Designing a nanobody against a cupin domain-containing protein

The target, a cupin domain-containing protein from Nocardioides pantholopis: MDPLLSAQLLADLPPVEVAPGVVRRSLFSSDRLTAWVIDFEPGSRWPEVDHHGEEERYFVLSGELIEDGQRIPAGSYVRWAAGSSHQPSSEVGARILGHNVVGPHS

The starting nanobody, numbered sequentially along its chain: QVQLVETGGGSVQAGDSLTLSCAASERIPNLPNMGWYRQVPGKEREPVAALFTSSGTTNYADSVEGRFTISRDNAKNTMYLRMSSLKPEDTAVYYCAAVVAYSLSDVYQYWGQGTQVTVSS

Folding the sequences together gives this model.
Amino acid sequence: MDPLLSAQLLADLPPVEVAPGVVRRSLFSSDRLTAWVIDFEPGSRWPEVDHHGEEERYFVLSGELIEDGQRIPAGSYVRWAAGSSHQPSSEVGARILGHNVVGPHS
Amino acid sequence: QVQLVETGGGSVQAGDSLTLSCAASERIPNLPNMGWYRQVPGKEREPVAALFTSSGTTNYADSVEGRFTISRDNAKNTMYLRMSSLKPEDTAVYYCAAVVAYSLSDVYQYWGQGTQVTVSS
């Protein structure tokens, strides 16, 4: 078995524009974990309130994200409890790398 | 489970108009974002027009802006691409697509099989 399962350049992954200026790329998806990167252009916003059943975590790789009126700069690691809601946006642009983890009793 | 079916393609002359339709096999919940893409054989599929249903925003590729109009009839689960002032360069297979984003982790994209548009000089 080859211990290296994958190595992919982010730019080669299929972009999906979910709202004007908001592009999502899937890194990995299974029934236990999803991993993704989202790019926000300046002034953009996730299209609806994000309702997630799983714990959601992301690292702000660049720029600055806005959540519930709070500015979250690059270098931040953010955790959202399972079953919570939020709607991320960015005034200056941002790239976030995140994942959602399915618990034993999610 | 959701199928998108494009219709309205065909052969026309430069300067003509054509309207493409994209019908969904069943209602897609949560007002999906909708779009049209096109592909010339041997080239990558490229975006043509998009309708972001939550905001009502439309976006067009530079090459078609002012000539193409995307629209939607929610009562019929149908999206349209009205193409006017067609050029030979618009010759391609046209695909419709729908994107539903329930959460940052739950994003689904649906594609149709495509419809050919051929524009003769």

Nothing here is measured: all structures and effects on binding are computed predictions.

1. A quick check on L104N with Q109W: is the prediction a gain, a loss or a wash? Result: a large loss. In the starting design, our first template, CDR3's Leu104 nestles among the target's Trp36, Ile38, Trp46, Asp50, Glu56 and Pro88, while its backbone hydrogen-bonds to target Arg24 and Asp50. Binder Gln109 only grazes target Val16. The mutant cannot be placed reliably. Polar asparagine probably suits this largely hydrophobic pocket poorly, though the new tryptophan may share the blame.

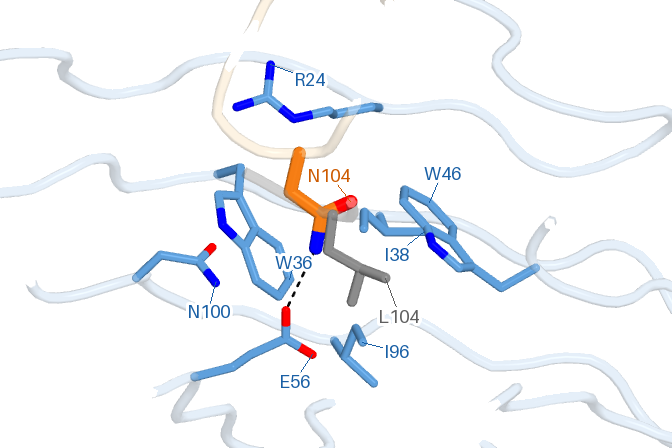
L104N near target Trp36, Ile38 and Trp46, with the old side chain gray, the new one orange and target residues blue. Dashes in these pictures mark polar contacts in a single prediction; some don't hold up in repeat predictions, and the text doesn't count them.

2. May I ask whether S54H with S105G is bad news for predicted binding? Result: no, it is good news, and this mutant becomes the template. In CDR2, His54 rests against the target loop residues Pro47 and Glu48, which serine hardly reached. In CDR3, Gly105 gives up serine's contact with target Asn100, keeps the backbone hydrogen bond to Arg24 and adds one to Thr34. The binder's CDR1 also engages that loop, Asn30 bonding to Glu48 and Pro32 meeting Pro47. Binder Asn33 shifts its bond from the backbone of target Val18 to that of Glu17, and binder Ala101 and Val107 slip away from Val18. Either substitution could drive this resettling.

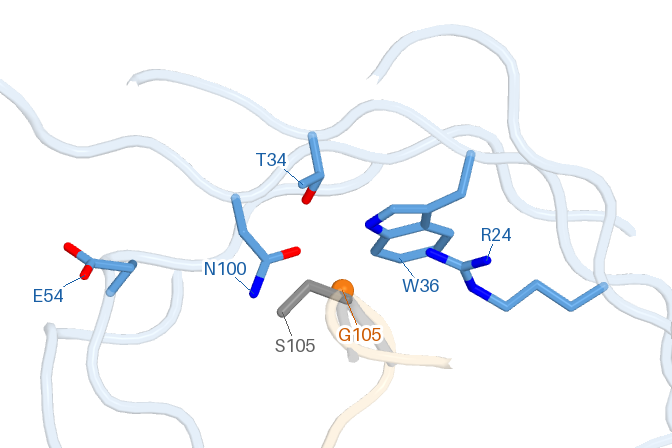
S105G near target Arg24, Thr34 and Asn100.

3. What's the computed verdict on N30G with V107S? Result: strongly unfavourable. The template's Asn30 hydrogen-bonds to target Glu48, and its Val107, in CDR3, lies against target Arg24 and Trp46. Glycine has no side chain to make that bond, and serine offers little nonpolar surface. Either could explain why no dependable complex emerges.

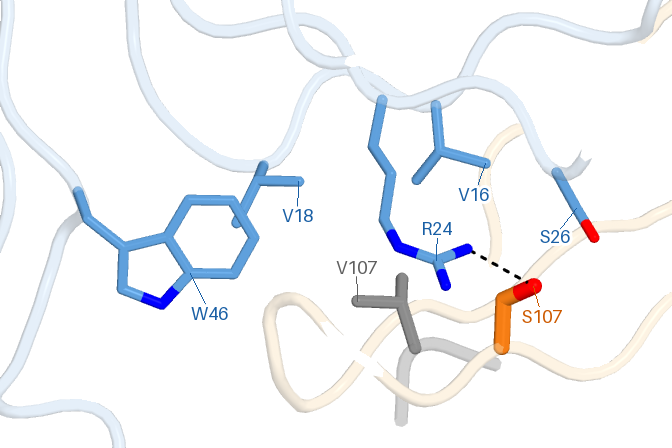
V107S near target Val18, Arg24 and Trp46.

4. Which way does predicted binding move with A101S and S103E? Result: steeply downward. In CDR3, Ala101 brushes target Val18, Trp46 and Glu48, whereas Ser101 holds no lasting contact. Glu103 still touches target His52, as serine did, but brings its negative charge close to target Glu54, so repulsion is a plausible cause. Binder Val107 regains target Val18, while binder Asn30 loses its bond to Glu48.

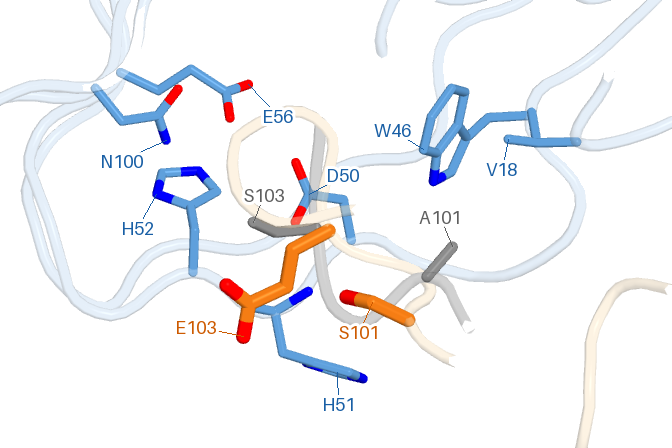
S103E and A101S, with target Val18, Trp46, Asp50 and His52.

5. Gain, loss or wash: what is predicted for T57M with L104D? Result: a heavy loss, with no trustworthy binding arrangement. Thr57 in CDR2 normally sits against target Pro20, and methionine is considerably longer. The likelier trouble is Asp104, which would put a negative charge in leucine's pocket beside the target's acidic Asp50 and Glu56.

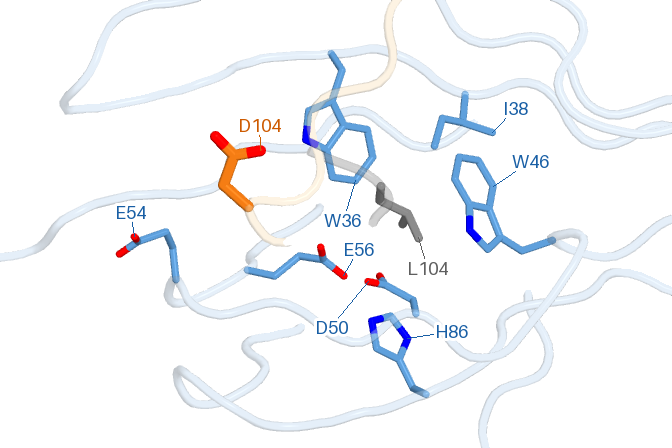
L104D laid onto the earlier design's pose, near target Trp36, Trp46, Asp50 and Glu56.

6. Would F52E with G105S be bad news for modelled binding? Result: yes, very bad. The ring of CDR2's Phe52 covers the target from strand residues Glu17, Val18 and Ala19 to Pro20, and binder Gly105 bonds to target Arg24 and Thr34. The mutant finds no convincing fit. Since the starting design accommodates Ser105, suspicion falls mainly on Glu52, which replaces a broad nonpolar surface with a charge near target Glu17.

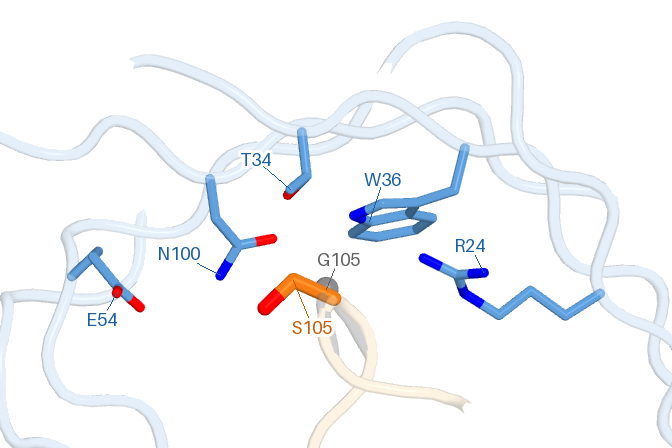
G105S near target Arg24, Thr34 and Asn100.

7. And the predicted verdict on S103K with G105E? Result: unfavourable, with much weaker binding. The template's Ser103 meets target His52, and its Gly105 backbone bonds to target Arg24 and Thr34. Long, charged side chains on both sides of binder Leu104 may keep it from seating, but the mutant's placement is too uncertain to tell.

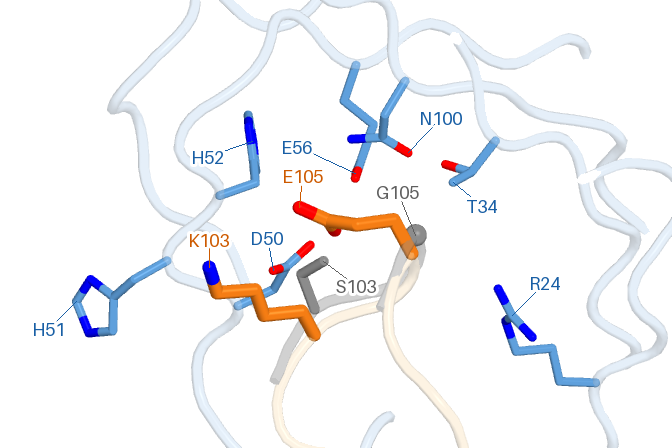
G105E and S103K near target Arg24, Thr34, His51 and His52.

8. In which direction do T57V and Y102R take predicted binding? Result: upward, and both enter the template. Val57 leans on target Pro20 just as threonine did. Arg102 in CDR3, like tyrosine, only skims target Asp50 and His51. Valine may suit the nonpolar proline ring, and arginine may complement an acidic neighbourhood, but the contacts themselves do not explain the gain.

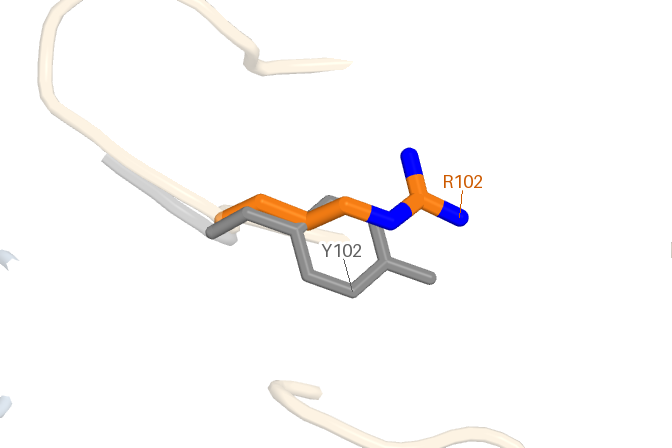
Y102R, with no target residue close enough to be drawn.

9. A quick check on S103A with V107E: is a gain, a loss or a wash expected? Result: a large loss, and the binder has no well-defined position. Alanine removes the hydroxyl from binder Ser103, next to target His52. Glutamate replaces the valine lying against target Arg24 and Trp46. Although it could in principle pair with the arginine, this failure and that of the Ser107 mutant suggest the spot prefers a nonpolar group.

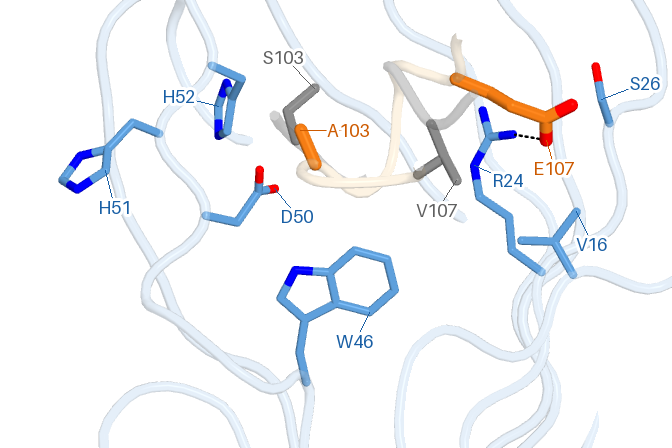
S103A and V107E near target Arg24, Trp46 and His52.

10. Is S55N with G105L bad news for computed binding? Result: yes, decidedly. CDR2's residue 55 stays at the fringe of target Pro20 either way. Gly105 in the current template bonds through its backbone to target Thr34; Leu105 bonds to Arg24 instead and presses its side chain against Thr34 and Asn100. Binder His54 gains a bond to the backbone of target Pro47, while binder Pro32 leaves target Val18. New contacts need not help: leucine's bulk may nudge the binder out of position.

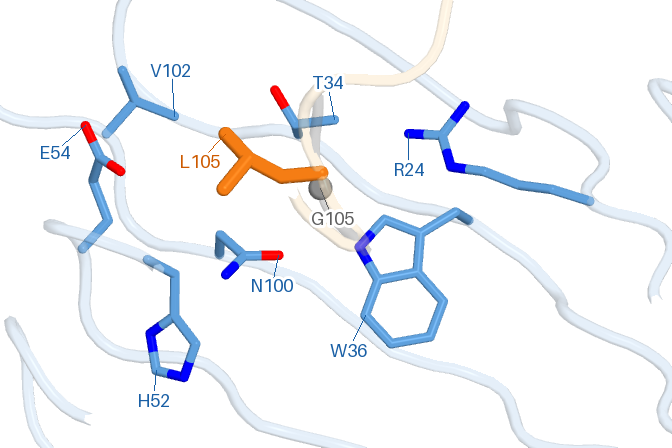
G105L near target Arg24, Thr34 and Asn100.

11. What verdict does the modelling give F52P with L104V? Result: strongly unfavourable, with no credible bound structure. Proline cannot match the spread of binder Phe52 over target Glu17 to Pro20, and it constrains the backbone. Valine is shorter than binder Leu104, which in this template also reaches target His86. Both hydrophobic anchors shrink together, so their effects cannot be separated.

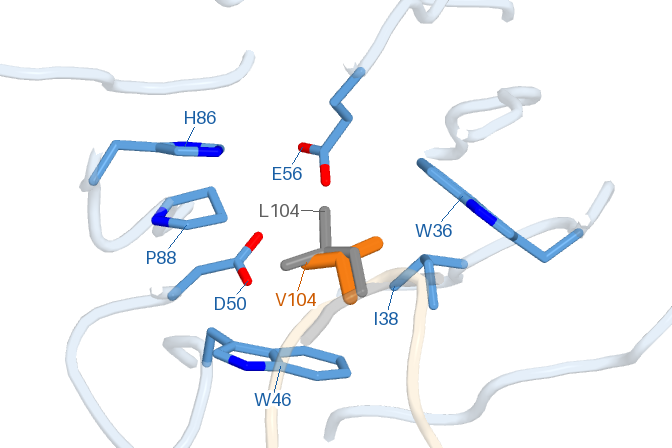
L104V near target Trp36, Trp46, His86 and Pro88.

12. Where does predicted binding go with R102I and L104T? Result: downward, clearly though not drastically. Binder Ile102 stays as marginal to target Asp50 and His51 as arginine was. Thr104 keeps the backbone bonds and much of the pocket, and adds hydrogen bonds to target Asp50 and Glu56. It falls short of His86 and Pro88, however, and binder Gly105 loses its bond to target Thr34. The polar bonds may partly offset poorer filling, and losing arginine's charge may also matter.

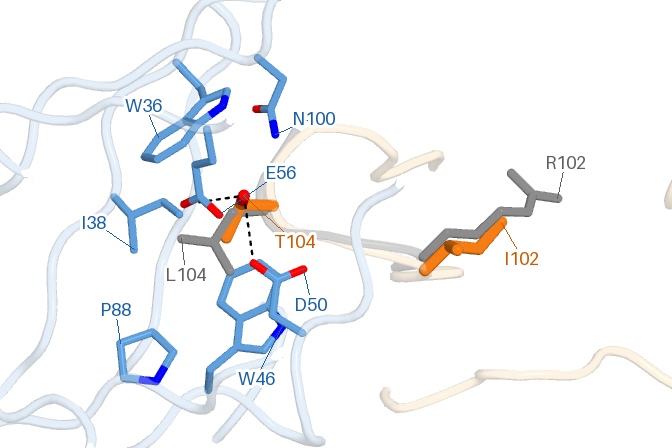
L104T and R102I, with target Trp36, Trp46, Asp50 and Glu56.

13. N30L with S103K: a modelled gain, loss or wash? Result: a large loss. Binder Leu30 cannot reproduce asparagine's hydrogen bond to target Glu48 and keeps no regular contact. Lys103 trades serine's hold on target His52 for glancing encounters with Trp46, His51, Gly53 and Glu54. Binder Val107 picks up target Val18 as binder Pro32 loses it. Mutants with either charge at binder position 103 have now failed, so size may matter more there.

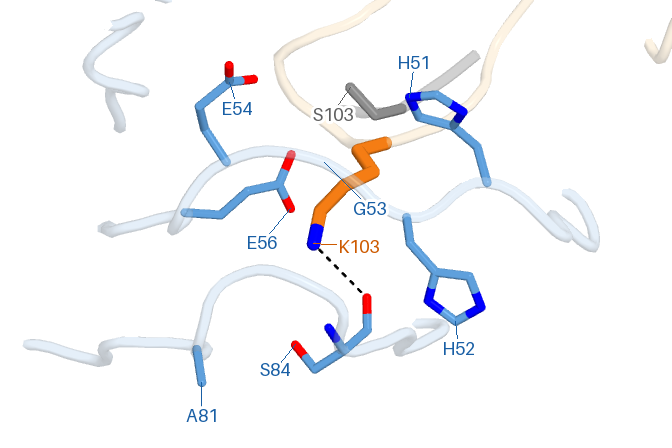
S103K near target His51, His52, Gly53 and Glu54.

14. May I ask whether L104W with G105T is expected to be bad news for binding? Result: yes, very much so, and the binding geometry is unresolved. Tryptophan is hydrophobic but probably too large for the space that binder Leu104 fills by target Trp36 and Trp46. Threonine adds a branched side chain where binder Gly105 approaches target Thr34, and may crowd it too.

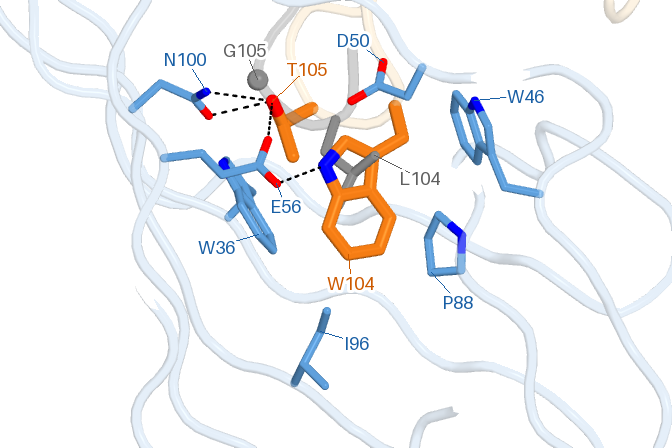
L104W and G105T near target Trp36, Trp46, Pro88 and Asn100.

15. What's the verdict on F52I with L104Y? Result: unfavourable, with far weaker predicted binding and no reliable placement. Isoleucine keeps binder position 52 nonpolar but lacks the flat ring that covers target Glu17 to Pro20. Tyrosine puts a long, rigid group in the pocket of binder Leu104. Shape seems to count along with hydrophobicity, at one site or both.

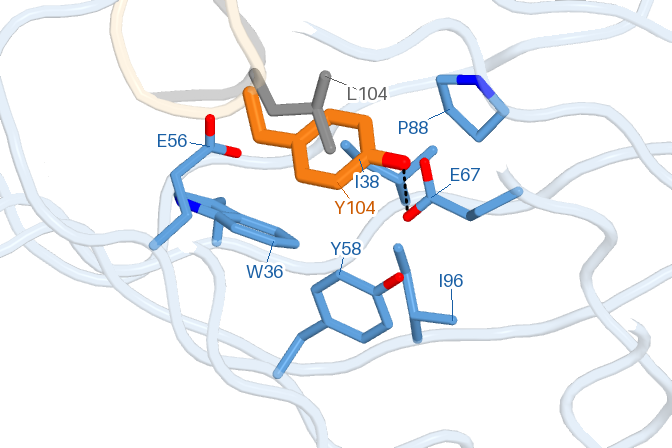
L104Y near target Trp36, Ile38, Glu56 and Tyr58.

16. Which way does modelled binding move with P32A and H54R? Result: it stays about level, and the template is unchanged. In CDR1, Ala32 keeps proline's contact with target Val18 but loses Pro47. Binder Arg54 still lies against target Pro47 and forms a salt bridge with Glu48, which histidine simply rested on. The effects may cancel, or both may be small.

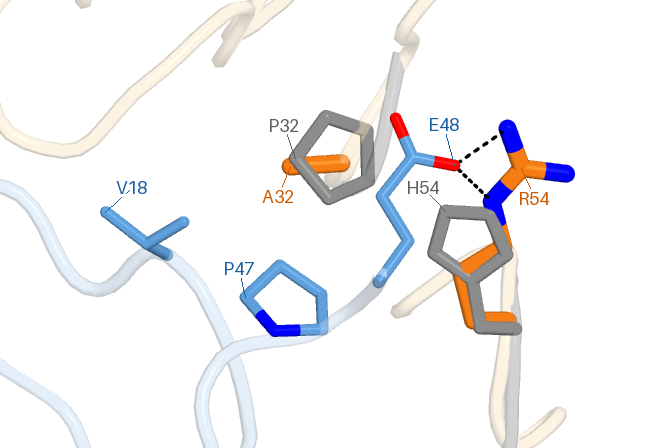
H54R and P32A near target Val18, Pro47 and Glu48.

17. Gain, loss or wash in the prediction for N30E with L104V? Result: a large loss. Binder Glu30 makes no stable contact, perhaps repelled by target Glu48, asparagine's former partner. Val104 keeps the backbone bonds and touches target Trp36, Ile38, Trp46 and Asp50, but misses Glu56, His86 and Pro88. It appears to underfill the pocket without threonine's compensating hydrogen bonds. Binder Pro32 also loses target Val18.

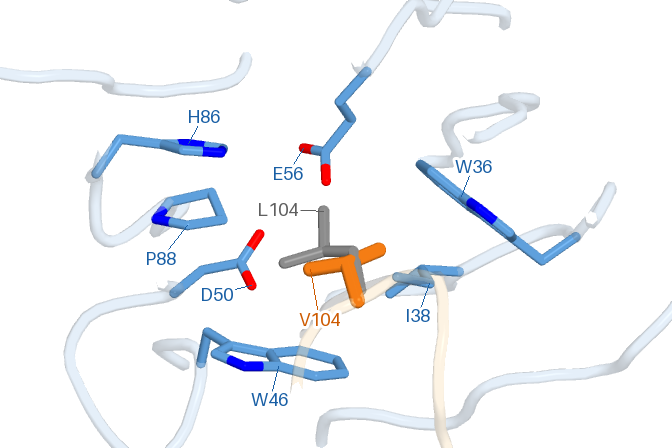
L104V near target Trp36, Glu56, His86 and Pro88.

18. Is P32A with N33A bad news for predicted binding? Result: no, it is good news, and the mutant becomes the template. This time binder Ala32 retains both target Val18 and Pro47. Its CDR1 neighbour Ala33 gives up asparagine's hydrogen bond to the backbone of target Glu17 and now merely brushes that residue. Smaller side chains might let CDR1 settle more comfortably, but the contacts do not account for the improvement, and neither substitution is tested alone.

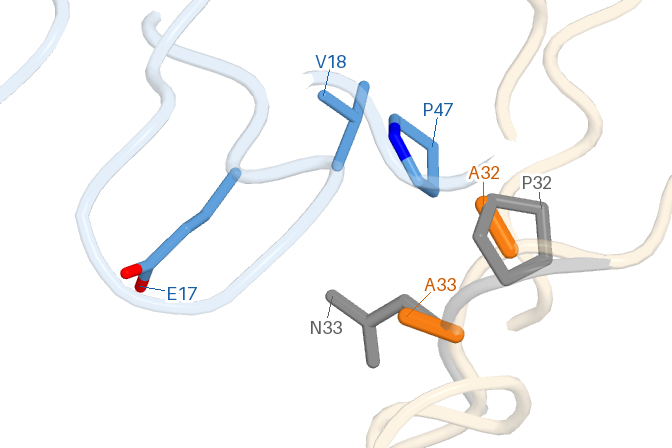
P32A and N33A near target Glu17, Val18 and Pro47.

The best design carries P32A, N33A, S54H, T57V, Y102R and S105G. It is predicted to bind far better than the start, through a confidently modelled interface.

Its sequence: QVQLVETGGGSVQAGDSLTLSCAASERIPNLAAMGWYRQVPGKEREPVAALFTHSGVTNYADSVEGRFTISRDNAKNTMYLRMSSLKPEDTAVYYCAAVVARSLGDVYQYWGQGTQVTVSS

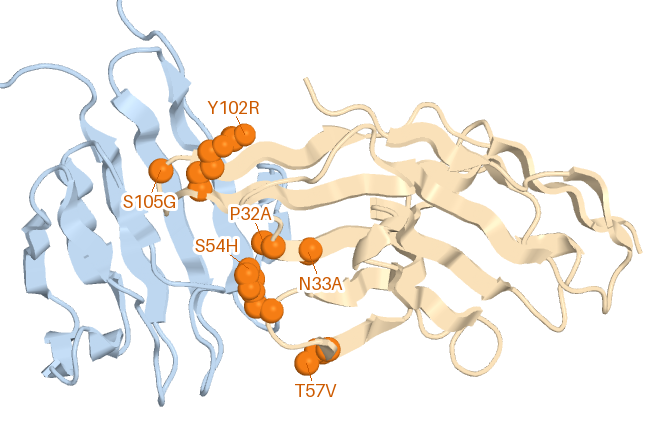
The final complex, with the target pale blue, the binder pale orange and side chains that differ from the start as orange spheres.

So what does this target want from a binder? Since substitutions come in pairs, each preference is an inference. The predictions favour leucine at binder position 104, filling the pocket around target Trp36, Ile38 and Trp46 while its backbone bonds to Arg24 and Asp50. They favour small neighbours: Ser103 against target His52, and Gly105 bonding to target Arg24 and Thr34. The target's stretch from Val16 to Pro20 suits nonpolar cover from the binder's aromatic Phe52 and its valines at 57, 99 and 107, the last also meeting target Arg24 and Trp46. The target's Pro47 and Glu48 suit binder Ala32, a hydrogen-bonding Asn30, and histidine or perhaps arginine at 54. The best design also has alanine at 33 and arginine at 102, though neither makes much contact.

The predictions argue against shorter, aromatic or polar replacements for binder Leu104, bulky or charged residues on either side of it, a polar residue at 107, and giving up Phe52 or Asn30. They also discourage acidic side chains near the target's own carboxylates.